Engineer: The surface this nanobody covers on Arabidopsis glutathione S-transferase TCHQD is mostly helical, with glutamates and arginines around a few hydrophobic residues.

The target sequence is: MQLYHHPYSIDSQRVRLALEEKGIDYTSYHVNPITGKHMDPSFFRMNPNAKLPVFRNGSHIILDTIEIIEYLERIAEVSSGIEDATFNREVVEWMRKIREWESKLFTLAHIPDNRRLYVSKFLRMVVIARMAESPDLASAYHRKLREAYDTEDKLKDPGALRRSKDHLLRLLDEVETKLEGTTYLAGNEFSMADVMLIPVLARLSLLDLEEEYISSRKNLAEYWALVRRRPSYKKVIGRYFNGWRKYATLVKTWMFVRVRSLLRKY

The starting nanobody is: QVQLQESGGGLVQPGGSLRLSCAASGFTFSSYAMSWVRQAPGEGREWVSSISGSGGSTYYADSVKGRFTIARDNVKNTLYLLMDSLKSDDTAVYYCARDYRYSGDYKEYFDYWGQGTQVTVSS

This is the structural model for those sequences.
């Protein structure tokens, strides 16, 4: 089993948490989306939406996070002979609800404009170069280019940003209320609903927003402290939030983008 | 409220083609797997085909594989079944069904159904 992902991608973290909690072995391939490597023609043919993660088991390729998690649930059921984890309606409803919050717009709104625009320009130039190099993929690359412009337009719209924040606040209030009665999101046992939620909370921590969004909610704060003690969290997320790995990733990515931009070699 | 409305059925000769449509409303269409299920006269329901919420994964019963194509348009909230090389054995009422799950690879979690559209392949 192979996973193409990035350690700081929310959806990559979701799939990796699921793999670790189920004890499923996989081969990890890091693909940094800020460098534009996810737009290389060979990767793009496998993944025409250019989204991470990409899960592969032999010739079977799964691109959607919830599809991947449901696939992993079935593999675990067959191996153990225990049914029902993927059939729990409350878990599935939480997974769907949590996915509906658009983390990309929220994240980009908390990045300094000059860095965001520089990287955005770089990525648009990469897409244009790939369109010229691979005419058979031009329609799909053009769609990605249009998506990039649409995202930039949303970032200029204060109403869109406010709606994203209000959506997150409503989601966290629902979680806070649920956690009054249960240890974990879908009951007293850890489930794939928690796998979907934990990377959202980790993103808030990465953006220095814990105090505003997590600590202000007593049950959520206790939950957050609890889940960070899990071995899966430490391996998938905690390991990459220490200063050395975070700093090294930032420097390497920034140098790559700067050098490629200066040389005009996209 | 969830609504599923099938259309496009009719009478066709063997070897003919039909395209079924299912208009969906009252829910976030792209968040659910969708399926076609058919029921021949005097028989139980038979799963035909499924498609994941994104449309990235498709599944077919062995009896229709290579002849039928499932598709979805998440902008128009419409599910399709393109049926080619139709046989008399394909005569049935065809139902659009919503899978409670996202992937659609298990067909046992249908929570909403349409009214059905009749397909008749006359020999």
């Amino acid at each position: 089993m192979q996973l193409y992902h990035h350690p700081y991608s929310i959806d990559s973290q979701r799939v990796r948490l699921a793999l670790e909690e189920k004890g499923i072995d996989y081969t990890s391939y890091h693909v940094n989306p800020i460098t534009g490597k996810h737009m290389d023609p060979s990767f793009f043919r496998m993944n025409p939406n250019a989204k991470l993660p990409v899960f592969r088991n032999g010739s079977h390729i799964i691109l959607d996070t919830i599809e991947i998690i449901e696939y992993l649930e079935r593999i675990a059921e067959v191996s153990s002979g225990i049914e029902d984890a993927t059939f729990n309606r409350e878990v599935v409803e939480w997974m769907r609800k949590i996915r509906e919050w658009e983390s990309k717009l929220f994240t980009l709104a908390h990045i300094p404009d000059n860095r965001r625009l520089y990287v955005s320009k770089f990525l648009r130039m990469v897409v244009i170069a790939r369109m010229a190099e691979s005419p058979d993929l031009a329609s799909a690359y053009h769609r990605k280019l249009r998506e990039a412009y649409d995202t930039e337009d949303k970032l200029k719209d204060p109403g869109a940003l406010r709606r994203s924040k209000d959506h997150l606040l409503r989601l966290l209030d629902e979680v806070e209320t649920k956690l009054e009665g249960t240890t974990y999101l879908a009951g007293n046992e850890f489930s794939m609903a928690d796998v979907m939620l934990i990377p959202v909370l980790a993103r808030l921590s990465l953006l220095d927003l814990e105090e505003e969004y997590i600590s202000s909610r007593k049950n959520l704060a206790e939950y957050w402290a609890l889940v960070r003690r899990r071995p899966s969290y430490k391996k998938v997320i905690g390991r990459y939030f220490n200063g050395w790995r975070k700093y090294a990733t930032l420097v390497k990515t920034w140098m790559f983008v700067r050098v490629r931009s200066l040389l005009r070699k996209y | 409220q969830v609504q599923l409305q099938e259309s496009g059925g009719g009478l066709v000769q063997p070897g003919g083609s039909l395209r079924l449509s299912c208009a969906a409303s009252g829910f976030t269409f792209s968040s659910y797997a969708m399926s076609w299920v058919r029921q021949a006269p005097g028989e139980g329901r038979e799963w035909v085909s499924s498609i994941s919420g994104s449309g990235g994964s498709t599944y077919y019963a062995d009896s229709v594989k290579g002849r039928f194509t499932i598709a979805r348009d998440n902008v128009k909230n419409t599910l399709y079944l393109l049926m080619d090389s139709l046989k008399s054995d394909d005569t049935a009422v065809y139902y659009c069904a919503r899978d409670y799950r996202y992937s659609g690879d298990y067909k046992e979690y249908f929570d909403y159904w349409g009214q059905g559209t009749q397909v008749t392949v006359s020999s």

Analyst: The structures and binding effects here may be plausible, but all are computed, not measured. Numbering is sequential, with no antibody scheme. Initially, the binder's CDR1 loop meets target Arg96, CDR2 hydrogen-bonds to Glu67, and CDR3 spans the surface from Glu70 and Arg74 to Arg89 and Val92.

Engineer: Which way does binding move with serine in place of the binder's Asp105, aspartate in place of Lys107 and tryptophan in place of Tyr109?

Analyst: Sharply downward, in the prediction. Asp105 originally forms a salt bridge with target Arg74, Tyr109 rests against target Phe87, and Lys107 has no stable partner. The variant has no reliable placement, so its contacts can't explain the drop. The starting design remains the current lead.

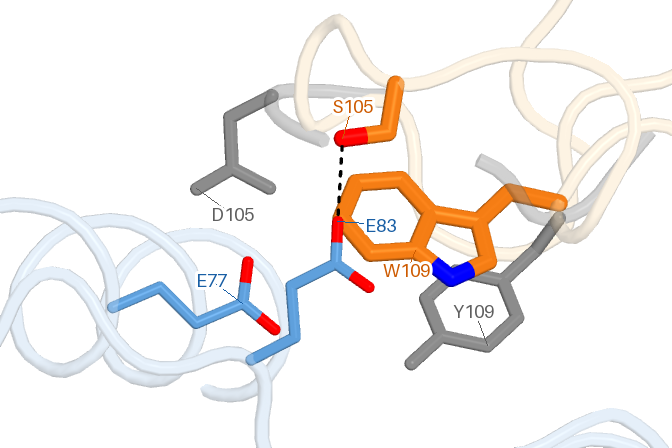
Tryptophan in place of Tyr109 and serine in place of Asp105, with the old binder overlaid on the new pose, old side chains gray, new ones orange, and target Glu77 and Glu83 blue. In every panel, a dashed line is a polar contact in that particular model; a bond that most other predictions lack is treated as absent in the text.

Engineer: I only have budget for improvements. Does tryptophan in place of Tyr100 qualify, alongside serine in place of Asp105 and aspartate in place of Lys107?

Analyst: It qualifies; predicted binding rises, and this becomes the current lead. Trp100 gives up tyrosine's hydrogen bonds to target Glu93 and the Arg89 backbone, but lies against Asn88, Arg89 and Val92 and keeps a backbone hydrogen bond to Arg96. Ser105 only grazes target Arg74, binder Tyr106 leaves it, and Asp107 has no partner. The broader ring may outweigh those losses, though this trial doesn't isolate it.

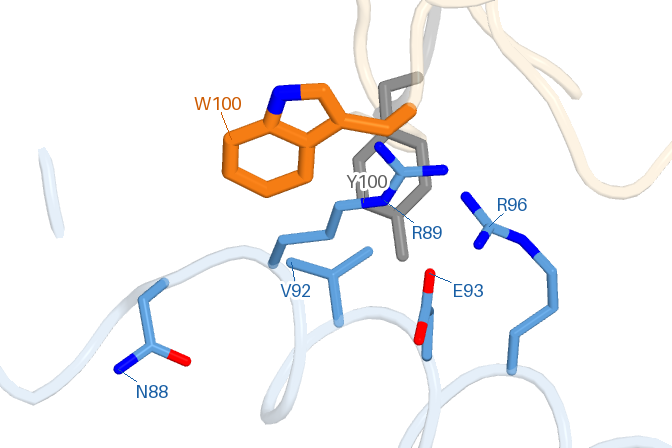
Tryptophan in place of Tyr100, with target Asn88, Arg89, Val92, Glu93 and Arg96.

Engineer: Evaluate tyrosine in place of Trp100, lysine in place of Asp107 and proline in place of Glu108.

Analyst: That probably underperforms the current lead by a wide margin. No dependable complex emerges. Of the replaced residues, only Trp100 has steady target contacts, so losing its packing is a plausible cause.

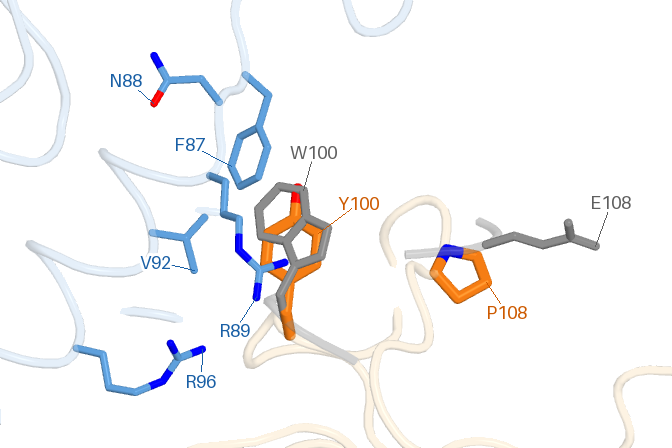
Tyrosine in place of Trp100 and proline in place of Glu108, with target Phe87, Asn88, Arg89, Val92 and Arg96.

Engineer: Where does binding go with tyrosine in place of both Ser54 and Trp100?

Analyst: Far downward, as modelled, with no trustworthy pose. The mutations remove a small hydrogen-bond donor to target Glu67 and shrink the ring against target Val92. Either could matter.

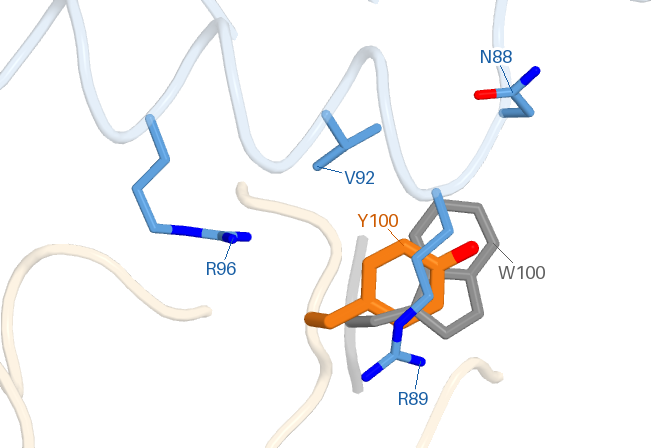
Tyrosine in place of Trp100, with target Asn88, Arg89, Val92 and Arg96.

Engineer: Does arginine in place of Ser54, with tyrosine in place of Trp100, earn a share of the budget?

Analyst: It doesn't; predicted binding falls steeply. Arginine might in principle pair with target Glu67, Ser54's partner, but the binder finds no convincing position. These collapses share the return to Tyr100, which suggests tryptophan matters, although each involves other mutations.

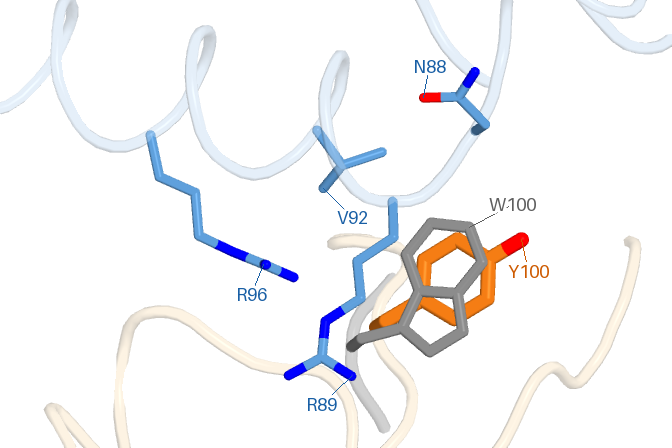
Target Asn88, Arg89, Val92 and Arg96 around tyrosine in place of Trp100.

Engineer: How does aspartate in place of Tyr32 compare with the current lead?

Analyst: It probably performs far worse. Tyr32 lies against target Arg96, and without it the binder's placement becomes uncertain. As this mutation stands alone, I infer that an aromatic face suits that arginine better than a short acid, despite the opposite charges.

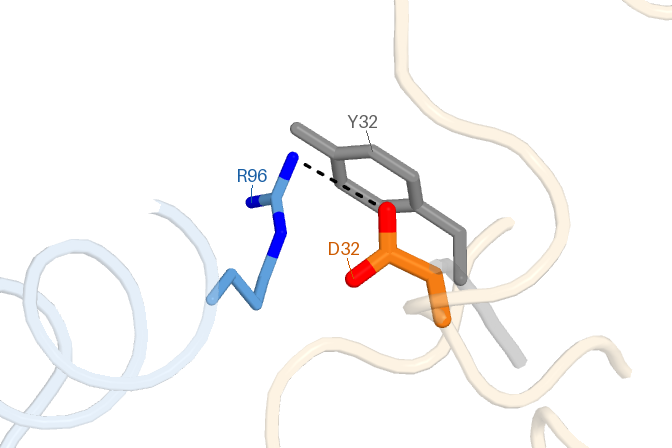
Aspartate in place of Tyr32, with target Arg96.

Engineer: Which direction does binding take with serine in place of Gly53, tyrosine in place of Ser105 and tryptophan in place of Tyr106?

Analyst: Strongly upward, by prediction, so all three carry forward. Gly53 and Tyr106 have no steady contacts beforehand; now Ser53 hydrogen-bonds to target Glu67 through backbone and side chain, and Trp106 covers target Glu70. Tyr105 settles against target Arg74, which serine only brushes.

Binder Tyr102 also gains packing against target Val92 and Arg96. Binder Arg101 loses its Glu70 salt bridge and Phe87 contact, but escapes the like charge of Arg74. Added hydrogen bonds and rings covering long charged side chains could both contribute.

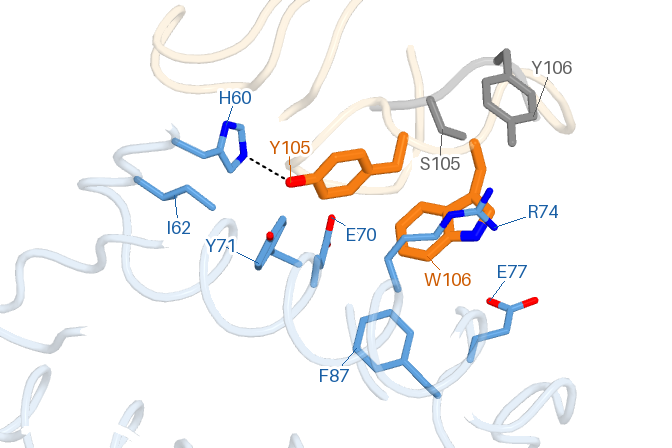
Tyrosine in place of Ser105 and tryptophan in place of Tyr106, with target residues including Glu70, Tyr71, Arg74, Glu77 and Phe87.

Engineer: Does arginine in place of Ser103 qualify as an improvement?

Analyst: It doesn't; computed binding drops heavily, leaving no credible pose. Ser103 fits against target Glu70, hydrogen-bonding through both backbone and hydroxyl. Arginine is probably too bulky for that arrangement, however suitable its charge.

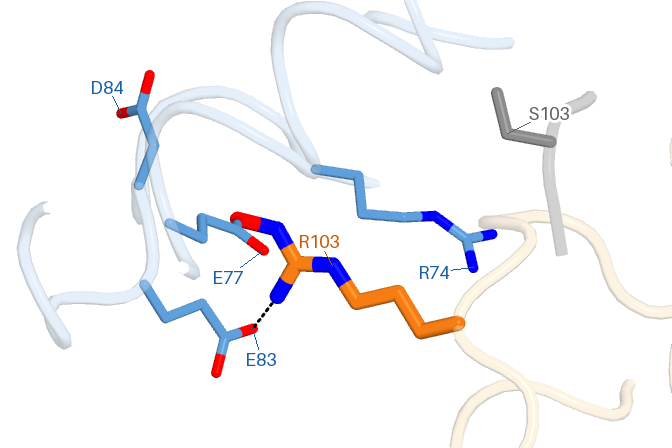
Arginine in place of Ser103, with the old binder overlaid on the new pose and target Arg74, Glu77, Glu83 and Asp84 drawn.

Engineer: Assess asparagine in place of Ser35, lysine in place of Asp107 and serine in place of Tyr112.

Analyst: This probably outperforms the current lead, and replaces it. Where Asp107 has no partner, Lys107 forms salt bridges with target Glu77 and Glu83. Positions 35 and 112 make no lasting target contact before or after, so matching that acidic patch is the likeliest explanation, though indirect effects remain possible.

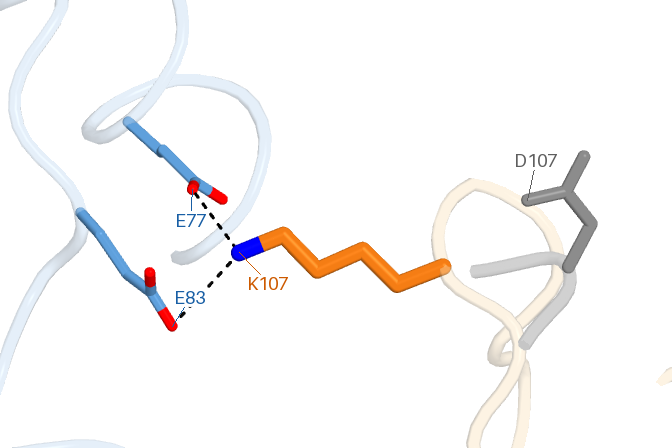
Lysine in place of Asp107, with target Glu77 and Glu83.

Engineer: How does binding move with glutamate in place of Ser31, lysine in place of Ser53 and asparagine in place of Gly104?

Analyst: It is predicted to fall a long way. In the current lead, Ser31 contacts target Arg96, Ser53 bonds to Glu67, and Gly104 skims Glu70. The new charges look complementary, but longer side chains may crowd these spots. Without a reliable complex, I can't assign the cause.

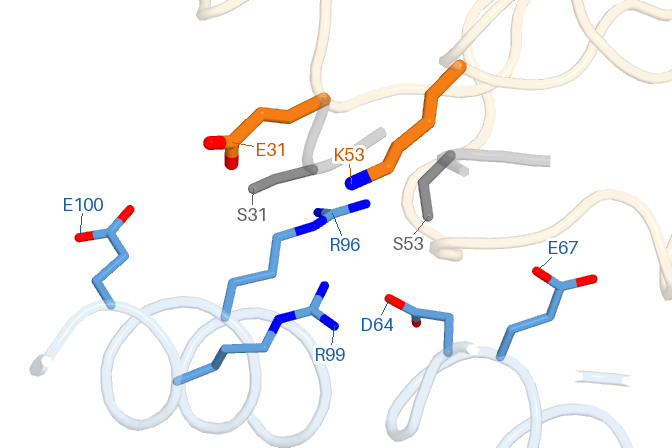
Glutamate in place of Ser31 and lysine in place of Ser53, with target Asp64, Glu67, Arg96, Arg99 and Glu100.

Engineer: Is proline in place of Glu108, alone, worth funding?

Analyst: No; expected binding goes down. Neither residue holds the target, while binder Tyr32 gains a hydrogen bond to target Arg96 and Lys107 gains packing against Glu83. The contacts don't explain the decline.

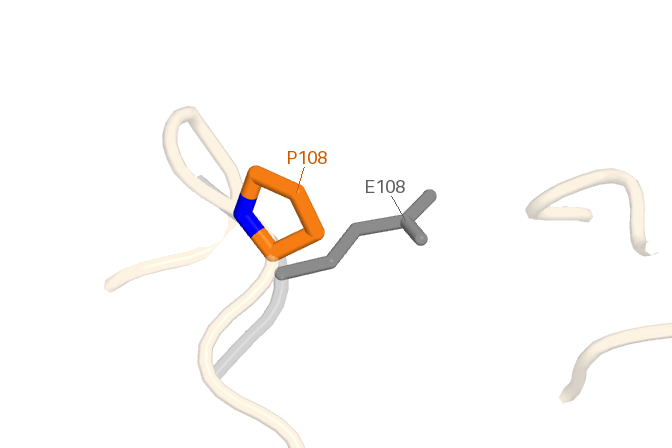
Proline in place of Glu108, with no target residue near enough to draw.

Engineer: Weigh tyrosine in place of Ser53 and histidine in place of Lys107 against the current lead.

Analyst: The pair probably underperforms it. Tyr53 hydrogen-bonds to target Asp64 and Arg99 and lies against Glu67, but Ser53's bonds to Glu67 disappear, as does binder Ser54's backbone bond. His107 loses lysine's salt bridges. Those losses may outweigh the gains, which include a bond from binder Ser57 to Glu67.

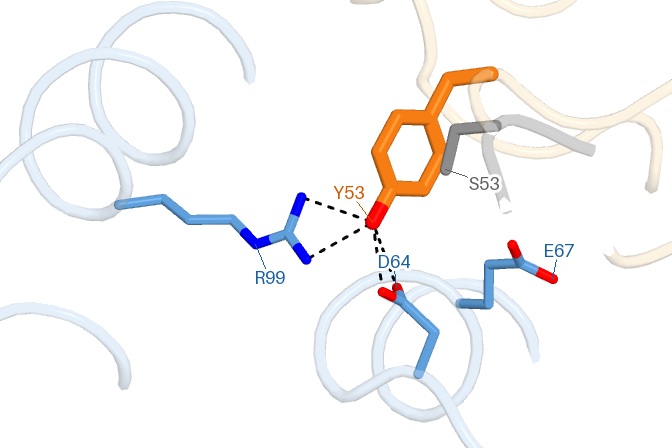
Tyrosine in place of Ser53, with target Asp64, Glu67 and Arg99.

Engineer: Which way does binding shift with threonine in place of Ser50, serine in place of Gly104 and proline in place of Glu108?

Analyst: Downward, as predicted. None of the new residues engages the target, and Gly104's light touch on Glu70 goes. Elsewhere, binder Lys107 loses target Glu77 while binder Thr28 gains a hydrogen bond to Glu100. Such mixed shifts give no clear cause.

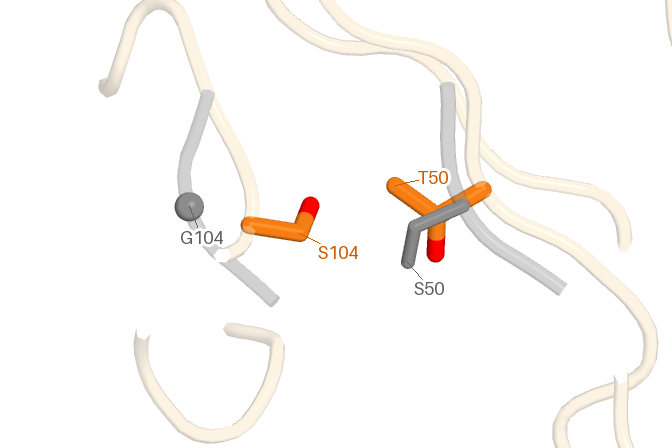
Serine in place of Gly104 and threonine in place of Ser50, with no target residue near enough to draw.

Engineer: Does my budget cover asparagine in place of Gly104, proline in place of Glu108 and glutamate in place of Tyr109?

Analyst: It does; modelled binding improves, making this the current lead. Tyr109 hardly reaches target Glu83, whereas Glu109 forms a salt bridge with target Arg89, and binder Arg98 no longer sits near that like charge. Binder Tyr32 gains a hydrogen bond to Arg96 and Tyr105 adds packing against Glu70 and Tyr71, though Lys107 loses Glu77. Asn104 and Pro108 lack steady partners, and proline alone is unfavorable, so Glu109 is the likely, unproven, contributor.

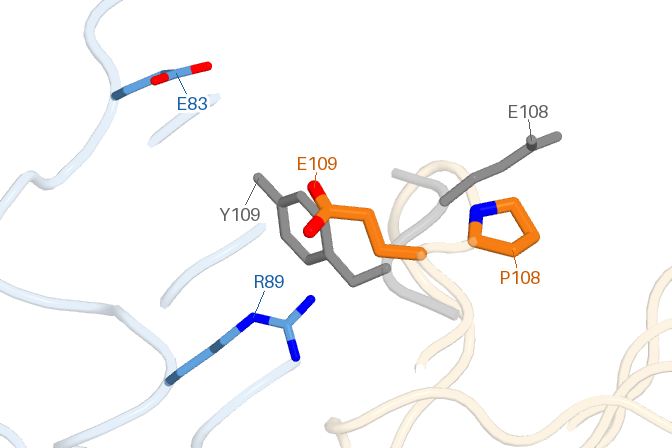
Glutamate in place of Tyr109 and proline in place of Glu108, with target Glu83 and Arg89.

Engineer: Evaluate tyrosine in place of Ser50, threonine in place of Ser57 and serine in place of Asn104.

Analyst: It probably falls far short of the current lead. None of the old residues holds the target; now Thr57 hydrogen-bonds to target Glu67 and Ser104 to Glu70. However, binder Ser53 loses its bonds to Glu67, Tyr32 loses its bond to Arg96, and Arg98 again approaches target Arg89. Tyr50 finds no partner, but its bulk might displace the loops.

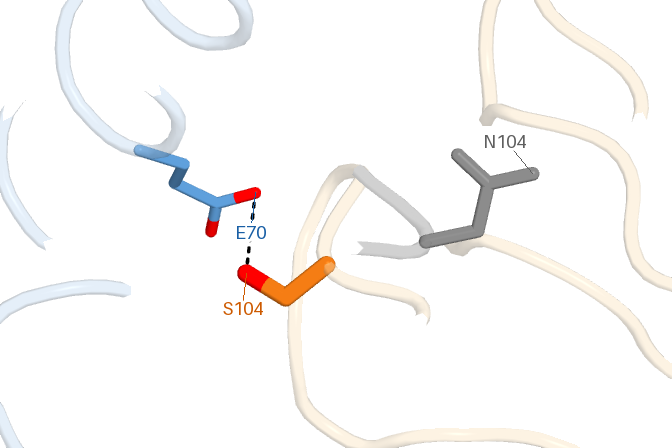
Serine in place of Asn104, with target Glu70.

Engineer: Which design is best overall?

Analyst: The one that acquires Asn104, Pro108 and Glu109. It is predicted to bind far better than the start, with a confidently modelled interface, and also carries Asn35, Ser53, Trp100, Tyr105, Trp106 and Ser112.

Its sequence is: QVQLQESGGGLVQPGGSLRLSCAASGFTFSSYAMNWVRQAPGEGREWVSSISSSGGSTYYADSVKGRFTIARDNVKNTLYLLMDSLKSDDTAVYYCARDWRYSNYWKPEFDSWGQGTQVTVSS

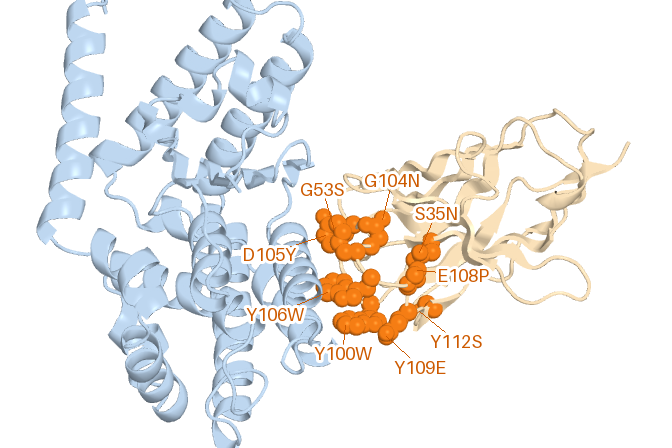
The whole final complex, with the target pale blue, the binder pale orange, and side chains that differ from the start as orange spheres.

Engineer: What does this target want from a binder?

Analyst: The predictions favor aromatic binder residues across its charged and hydrophobic side chains: Tyr32 against target Arg96, Trp100 against Asn88, Arg89 and Val92, Tyr102 against Ile66, Val92, Arg96 and Arg99, and Tyr105 and Trp106 against Glu70 and Arg74. They favor small hydrogen-bond donors, with serines at binder positions 52 to 54 around target Glu67 and at 103 beside Glu70. An acid at 109 appears to suit target Arg89; lysine at 107 may help, though its salt bridges are less persistent.

They disfavor trading Tyr32 or Ser103 for a charge merely because the target offers the opposite one. Less certainly, since those mutations come in groups, they also disfavor shrinking Trp100 or putting bulky side chains among the CDR2 serines.